The target is glutamyl-tRNA synthetase from Mycoplasmatota.

Target sequence: MTVNFKSNFVQNGNDFEVAFKAPLLQEDEFEGAKVIEFIDPERKIVNRFEFGEKEILIIAGPSSIQLVLDETVDNEYPVEGKFMPIVTFMKEYNKEENLFEFKYELLSTRGDEIGKFHITISIEE

Starting minibinder: NREESLRRLAYVIPSLVYRVVAALFRGISEEEVVREAQAEVEEEDKETVAGNARNLFRIFRSQ

In silico complex, binder last:
């Protein structure tokens, strides 16, 4: 099975896209959440996504980011042994068997826009 | 390499965010972080990256 990852994001009024394919390493269920894991082929870092009903938890190395639909969430972003507070707000979330699509904003603790993201993750045979 | 990894790891958080936050924690000036970010891109992208780096630096500095 293959994971198709795409992220379209806006930062400071500029549009960007990141897209790749990676082998599906793990597919599981944990506390009612769909779990998928895959490796970034360039860095061999496991990316774990836990897709709950209204919540997504993203784990990549030392970093974890929580998204909750229609809620602001305070996160700690680890950088070189220190933490930077960063806020998430998930605006849209569509979950299907082999397709996960979500939109979220990254904000400063003061509410300044860091970026807007549209992520699509699909699993194919 | 670490720099390439930081750019690619920005699937959820852009690698430029990591660079700017690291610069703030190291006490590097806005102008220096802009030049470091510009060094990583082609000439045609330098203005865009500079604007993005300044914007992020000011956002994180103010919180």
């Amino acid at each position: 099975m293959t994971v198709n990852f795409k992220s379209n994001f806006v930062q400071n009024g500029n549009d960007f896209e990141v897209a790749f394919k990676a082998p599906l390493l793990q597919e599981d269920e944990f506390e009612g959440a769909k779990v998928i894991e895959f490796i970034d082929p360039e860095r061999k870092i496991v990316n774990r996504f836990e897709f709950g009903e209204k919540e997504i938890l993203i784990i990549a190395g030392p970093s974890s980011i929580q998204l909750v639909l229609d809620e602001t969430v305070d996160n700690e972003y680890p950088v070189e042994g220190k933490f930077m507070p960063i806020v998430t707000f998930m605006k849209e979330y569509n979950k299907e068997e082999n397709l996960f699509e979500f939109k979220y904003e990254l904000l400063s603790t003061r509410g300044d826009e860091i970026g807007k993201f549209h992520i699509t993750i699909s699993i194919e045979e | 390499n670490r720099e390439e990894s930081l750019r690619r790891l920005a699937y959820v958080i852009p690698s430029l965010v990591y660079r700017v936050v690291a610069a703030l924690f190291r006490g590097i000036s806005e102008e220096e972080v802009v030049r470091e970010a510009q060094a990583e891109v082609e000439e045609e992208d330098k203005e865009t990256v500079a604007g993005n780096a300044r914007n992020l630096f000011r956002i994180f500095r103010s919180q």

Every structure and outcome here comes from computation, and none has been measured in an experiment.

The first round, p.Tyr11Arg + p.Val17Ile + p.Glu36Arg, is predicted to improve binding. On binder helix 1, Tyr11 lay against target Phe5, Val18 and Phe20 and hydrogen-bonded to Asp40, whereas Arg11 rests against the target's acidic Glu42. Ile17, one carbon larger than valine, turns glancing contacts with target Tyr77 and Ile114 into real packing. Position 36, on helix 2, has no lasting contact either way. Either helix 1 change could explain the gain, and all three pass into the baseline, the best design so far.

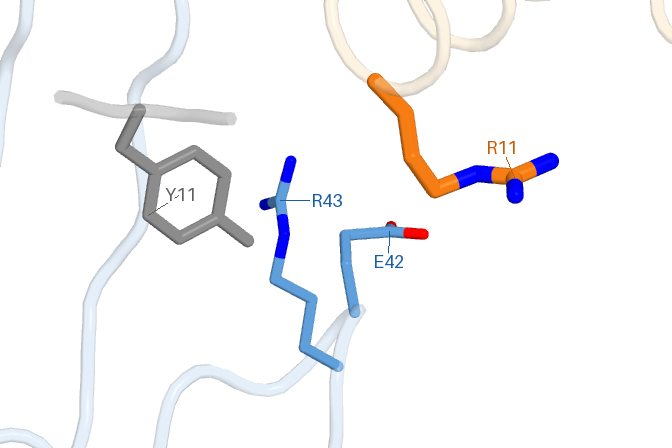
The p.Tyr11Arg site near target Glu42 and Arg43, with the old binder superposed on the new pose, the old side chain gray, the new one orange and target residues blue. Only one of the repeated predictions is pictured each time, with dashes for its possible hydrogen bonds; the discussion ignores those that don't recur across predictions.

Next, p.Pro14Leu + p.Ser62Asn is predicted to impair binding severely and is dropped. Leu14 reaches target Phe117 as well as Phe9, while Asn62 keeps the backbone hydrogen bond to target Arg110. The binder shifts, however, pulling its Ile17 off target Tyr77 and its Phe25 off target Phe83 and Met84. Leucine may be too bulky for the original seating.

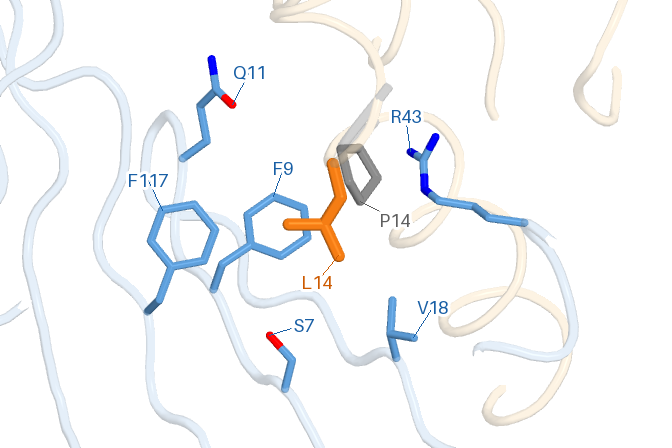
The p.Pro14Leu site with target Phe9, Val18 and Phe117.

With p.Arg11Ile + p.Gln63Ser, predicted binding is greatly impaired, so the baseline stays. Ile11 trades target Glu42 for an aromatic patch of Phe5, Phe20 and Phe49, and the binder moves. At its C terminus, serine seems too short to keep Gln63's hydrogen bonds to target Pro85 and Thr109.

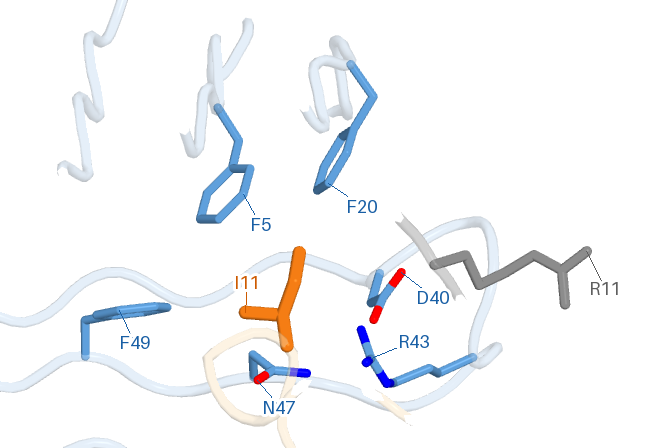
The p.Arg11Ile site with target Phe5, Phe20 and Phe49, the old binder superposed on the new pose.

The combination p.Tyr18Phe + p.Arg26Lys + p.Gly51Tyr is predicted to impair binding sharply and is discarded. Phe18 still meets target Tyr77 and Val79, Lys26 still pairs with target Glu80, and Tyr51 leans on target Asn12 where glycine made a backbone hydrogen bond. Binder Ile13 loses target Phe9, but these modest differences do not readily explain so large an effect.

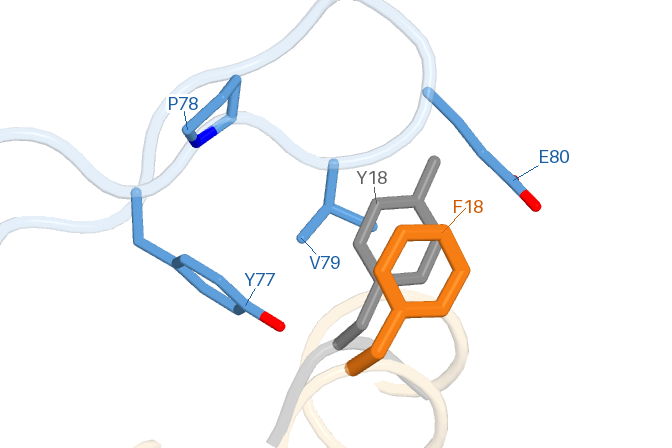
The p.Tyr18Phe site beside target Tyr77 and Val79.

For p.Tyr18Ala + p.Arg26Ser + p.Ser62Asn, the prediction is impaired binding, and the baseline holds. Ala18 retains target Tyr77 but loses Val79, and Ser26 gives up the salt bridge to target Glu80. Since Asn62 preserves its backbone bond, the two shortened side chains are the likelier cause.

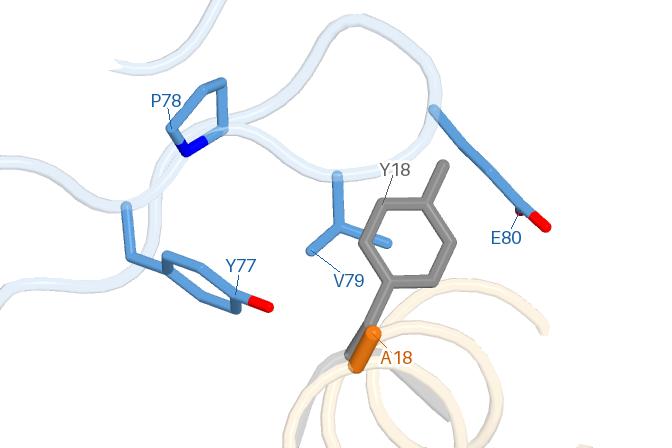
The p.Tyr18Ala site with target Tyr77 through Glu80.

Introducing p.Ile13Val + p.Arg26Phe + p.Asn52Asp is predicted to impair binding heavily, and none of it is kept. In the baseline, Ile13 contacts target Phe9 and Phe16, Arg26 pairs with target Glu80, and Asn52 hydrogen-bonds to target Asn14. The variant cannot be placed reliably, so its own contacts are unknown.

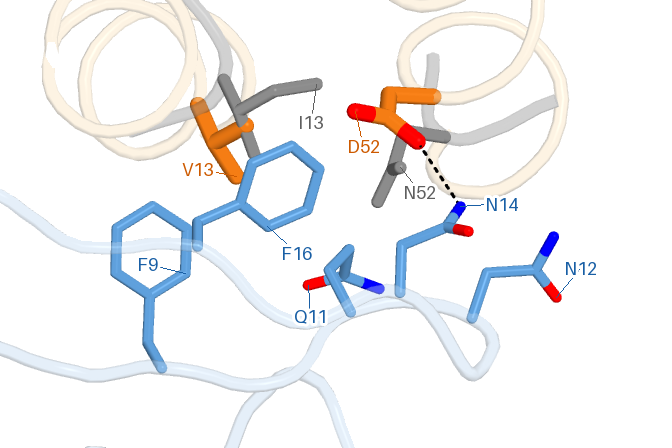
The p.Ile13Val + p.Asn52Asp sites with target Phe9, Gln11, Asn14 and Phe16.

The round with p.Arg11Leu + p.Ala22Ile + p.Leu56Ile is predicted to impair binding greatly and is set aside. Leu11 enters the aromatic patch that isoleucine found, Ile22 engages target Val79 and Glu80, and residue 56 moves from target Ile114 to Gln11. As the binder shifts, its Ile13 leaves target Phe9 and Phe16. The new hydrophobic contacts apparently come at the expense of existing ones.

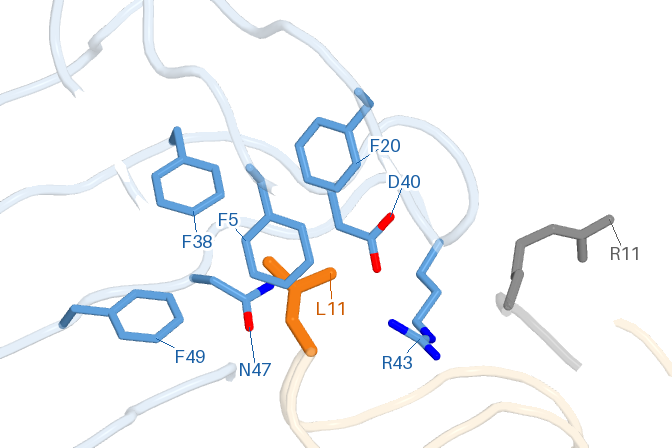
The p.Arg11Leu site among target Phe5, Phe20, Phe38 and Phe49, the old binder superposed on the new pose.

Then p.Ile13Thr + p.Ala22Glu + p.Phe25His strongly impairs predicted binding, leaving the baseline in place. Thr13 keeps target Phe9 but loses Phe16, and Glu22 puts a negative charge beside target Glu80. Phe25 covered target Val79, Lys82, Phe83 and Met84, of which histidine retains only Lys82. Repulsion and lost nonpolar packing probably both contribute.

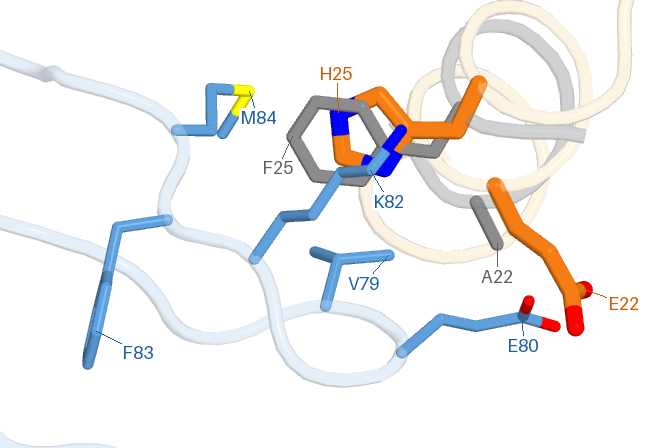
The p.Ala22Glu + p.Phe25His sites with target Val79, Glu80, Lys82 and Met84.

Pairing p.Arg11Ile + p.Asn55Gly is predicted to impair binding severely, and the pair is dropped. It removes the side chains that met target Glu42 and Asn12, and glycine may also loosen helix 3. No dependable pose emerges to check either idea.

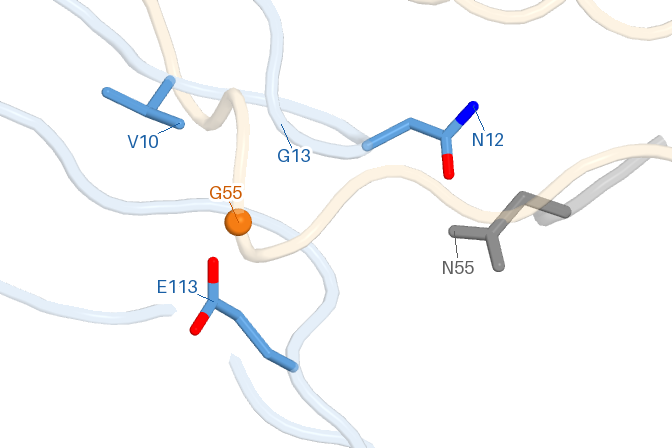
The p.Asn55Gly site near target Asn12 and Glu113, the variant superposed on the earlier pose.

A round of p.Arg11Tyr + p.Tyr18Arg brings a large predicted impairment and is not retained. The restored Tyr11 again hydrogen-bonds to target Asp40, and Arg18 bonds to target Ser63, Tyr77 and the Pro78 backbone. Elsewhere, binder Phe25 loses target Phe83 and binder Gly51 loses its bond to target Asn12. The added polar contacts seem not to compensate.

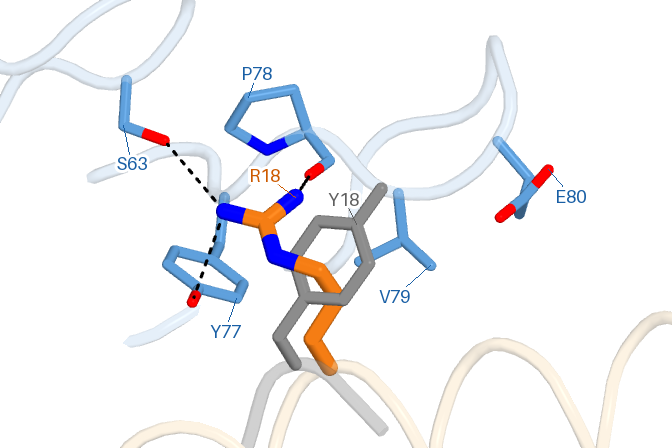
The p.Tyr18Arg site with target Ser63, Tyr77, Pro78 and Val79.

The changes p.Pro14Lys + p.Ile59Asp are predicted to impair binding drastically and are discarded. Pro14 sat against target Phe9, and Ile59 against target Asp112. The binder now docks differently, with Lys14 grazing target Glu80 and Asp59 forming a salt bridge to target Arg43. The old pose would plausibly put one new charge on a nonpolar surface and the other beside a like charge.

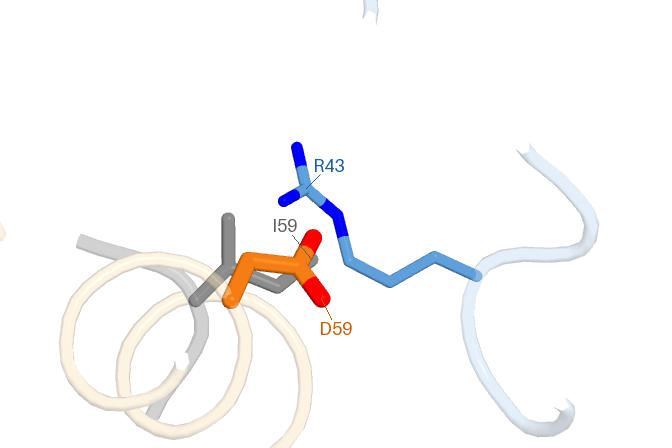
The p.Ile59Asp site with target Arg43, the old binder superposed on the new pose.

With p.Tyr18Phe + p.Phe25Leu, binding is predicted to be much impaired, and the baseline stands. Phe18 keeps tyrosine's packing partners, while Leu25 holds target Val79 and Lys82 but loses Phe83 and Met84. That suggests a need for the broad ring at 25, although both Phe18 variants have fared poorly and the missing hydroxyl may matter too.

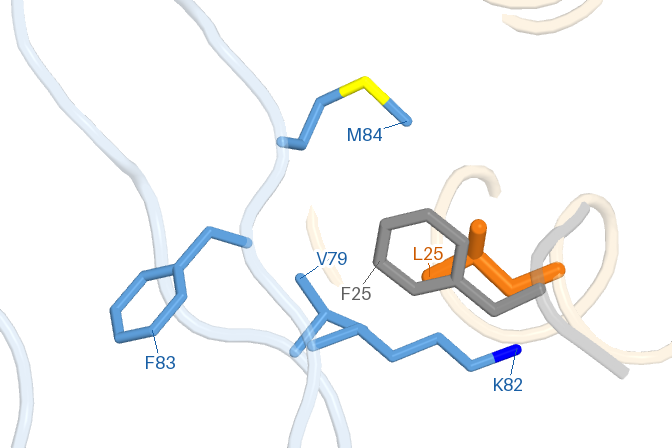
The p.Phe25Leu site with target Val79, Lys82, Phe83 and Met84.

On helix 3, p.Thr48Ile + p.Gly51Glu is predicted to improve binding, and both changes join the baseline. Ile48 only brushes target Asn14, where threonine contacted both Asn14 and Phe16, and Glu51 keeps the backbone bond to target Asn12. The contacts do not explain the gain. Replacing glycine may steady the helix, but the earlier Tyr51 variant also replaced it and did poorly amid other changes.

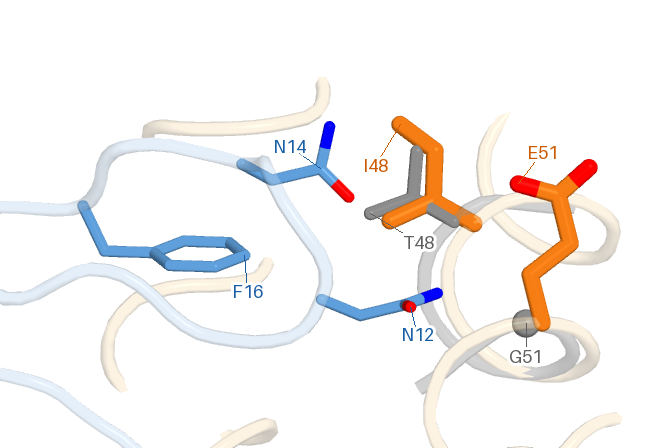
The p.Thr48Ile + p.Gly51Glu sites with target Asn12, Asn14 and Phe16.

Against this baseline, p.Leu6Phe + p.Ile48Phe is predicted to impair binding greatly and is dropped. Phe6 keeps target Phe16 but loses Asn14, which binder Phe48 now contacts, and the bond from binder Glu51 to target Asn12 disappears. Two added rings may crowd this edge of the site.

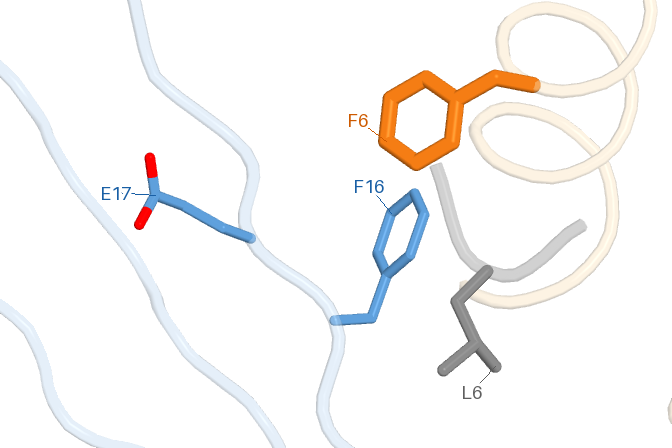
The p.Leu6Phe site with target Phe16 and Glu17, the old binder superposed on the new pose.

Next comes p.Ala10Gln + p.Arg26Ala, which impairs predicted binding and is not kept. Ala10 fitted against target Phe16, whereas glutamine only skims target Glu17 and Val18, and binder Leu6 loses its packing too. Ala26 abandons the salt bridge to target Glu80, and a new hydrogen bond to that glutamate from binder Tyr18 appears insufficient to offset the losses.

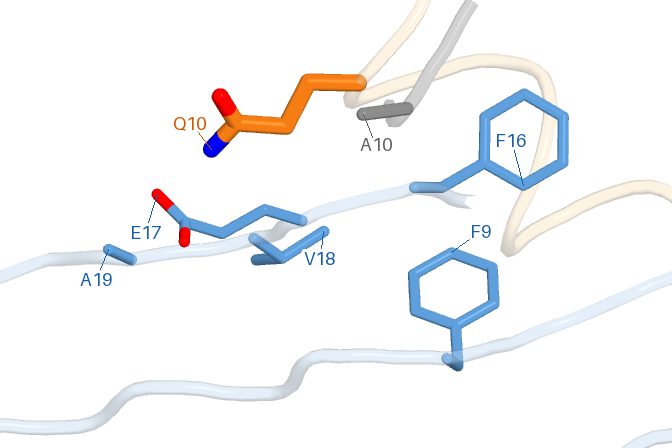
The p.Ala10Gln site with target Phe16, Glu17 and Val18.

The pair p.Ile17Phe + p.Asn52Ser is predicted to impair binding, so the baseline is unchanged. Phe17 adds target Ile86 to Tyr77 and Ile114, while residue 52 stays marginal. Binder Leu6 loses target Asn14 and Phe16, and binder Ile13 loses target Phe9, perhaps because the larger ring nudges helix 1.

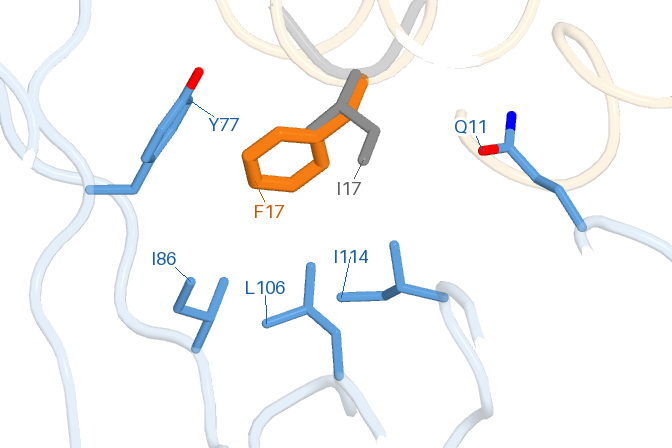
The p.Ile17Phe site with target Tyr77, Ile86 and Ile114.

For p.Phe25Lys + p.Glu51Leu, the predicted impairment is large, and both are discarded. Lys25 merely grazes target Phe83 and Met84, and Leu51 lacks the backbone bond to target Asn12. A flexible, charged side chain is probably a poor substitute for a ring on this largely nonpolar surface.

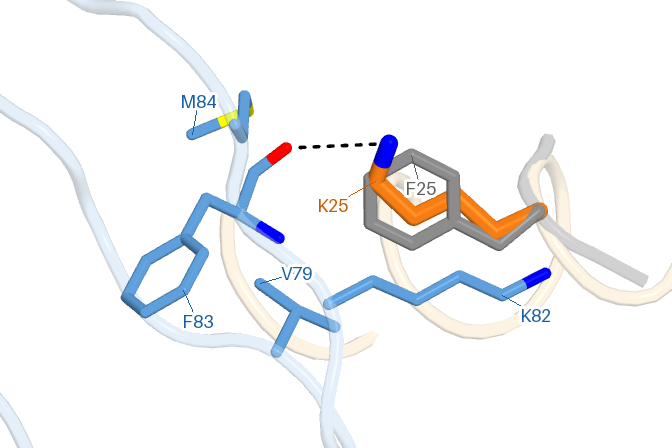
The p.Phe25Lys site with target Val79, Lys82, Phe83 and Met84.

The set p.Leu9Met + p.Val21Tyr + p.Ser62Gln is predicted to impair binding severely and is left behind. Met9 firms up contact with target Phe16, and Gln62 holds target Arg110 as serine did. Tyr21, however, gives up target Tyr77 and Val79 to lie on Met84 and Pro85, while binder Phe25 loses target Phe83 and Met84. The tyrosine seems to displace its neighbor one helical turn away.

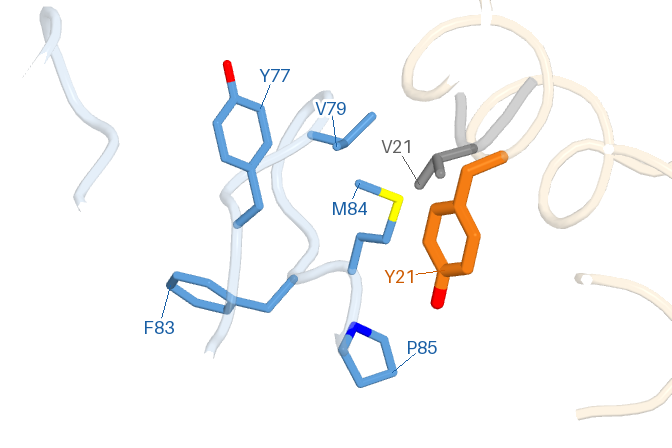
The p.Val21Tyr site with target Tyr77, Val79, Met84 and Pro85.

The best design overall carries p.Tyr11Arg + p.Val17Ile + p.Glu36Arg + p.Thr48Ile + p.Gly51Glu. Its interface is modelled with confidence, and it is predicted to bind far better than the start.

Final sequence: NREESLRRLARVIPSLIYRVVAALFRGISEEEVVRRAQAEVEEEDKEIVAENARNLFRIFRSQ

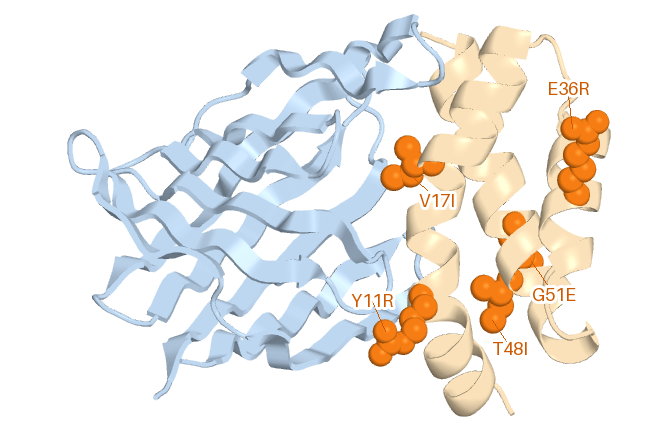
The whole final complex, with the target pale blue, the binder pale orange and side chains that differ from the start as orange spheres.

The predictions favor a closely fitted nonpolar face on binder helix 1. Leu6, a small Ala10, Ile13 and a compact Pro14 cover the target's Phe9 and Phe16 region. Branched Ile17 and Val21, with aromatic Tyr18 and Phe25, cover the surface formed by target Tyr77, Val79, Phe83, Met84 and Ile114. Arginines at binder positions 11 and 26 add salt bridges to target Glu42 and Glu80.

On helix 3 and the tail, the favored design pairs Ile48 with Glu51, sets Phe60 against target Met84, Ile86 and Ile114, and makes backbone hydrogen bonds from positions 51 and 62 to target Asn12 and Arg110. Its long, polar Gln63 reaches target Pro85 and Thr109.

Because the changes always came in groups, preferences at single positions remain inferences. Within that limit, the predictions argue against aliphatic residues at binder position 11, extra bulk at 6, 10, 14 or 21, an acid beside target Glu80, and replacing binder Ile13, Tyr18, Phe25 or Arg26. They favor keeping the whole of helix 1 seated over gaining contacts at any one spot.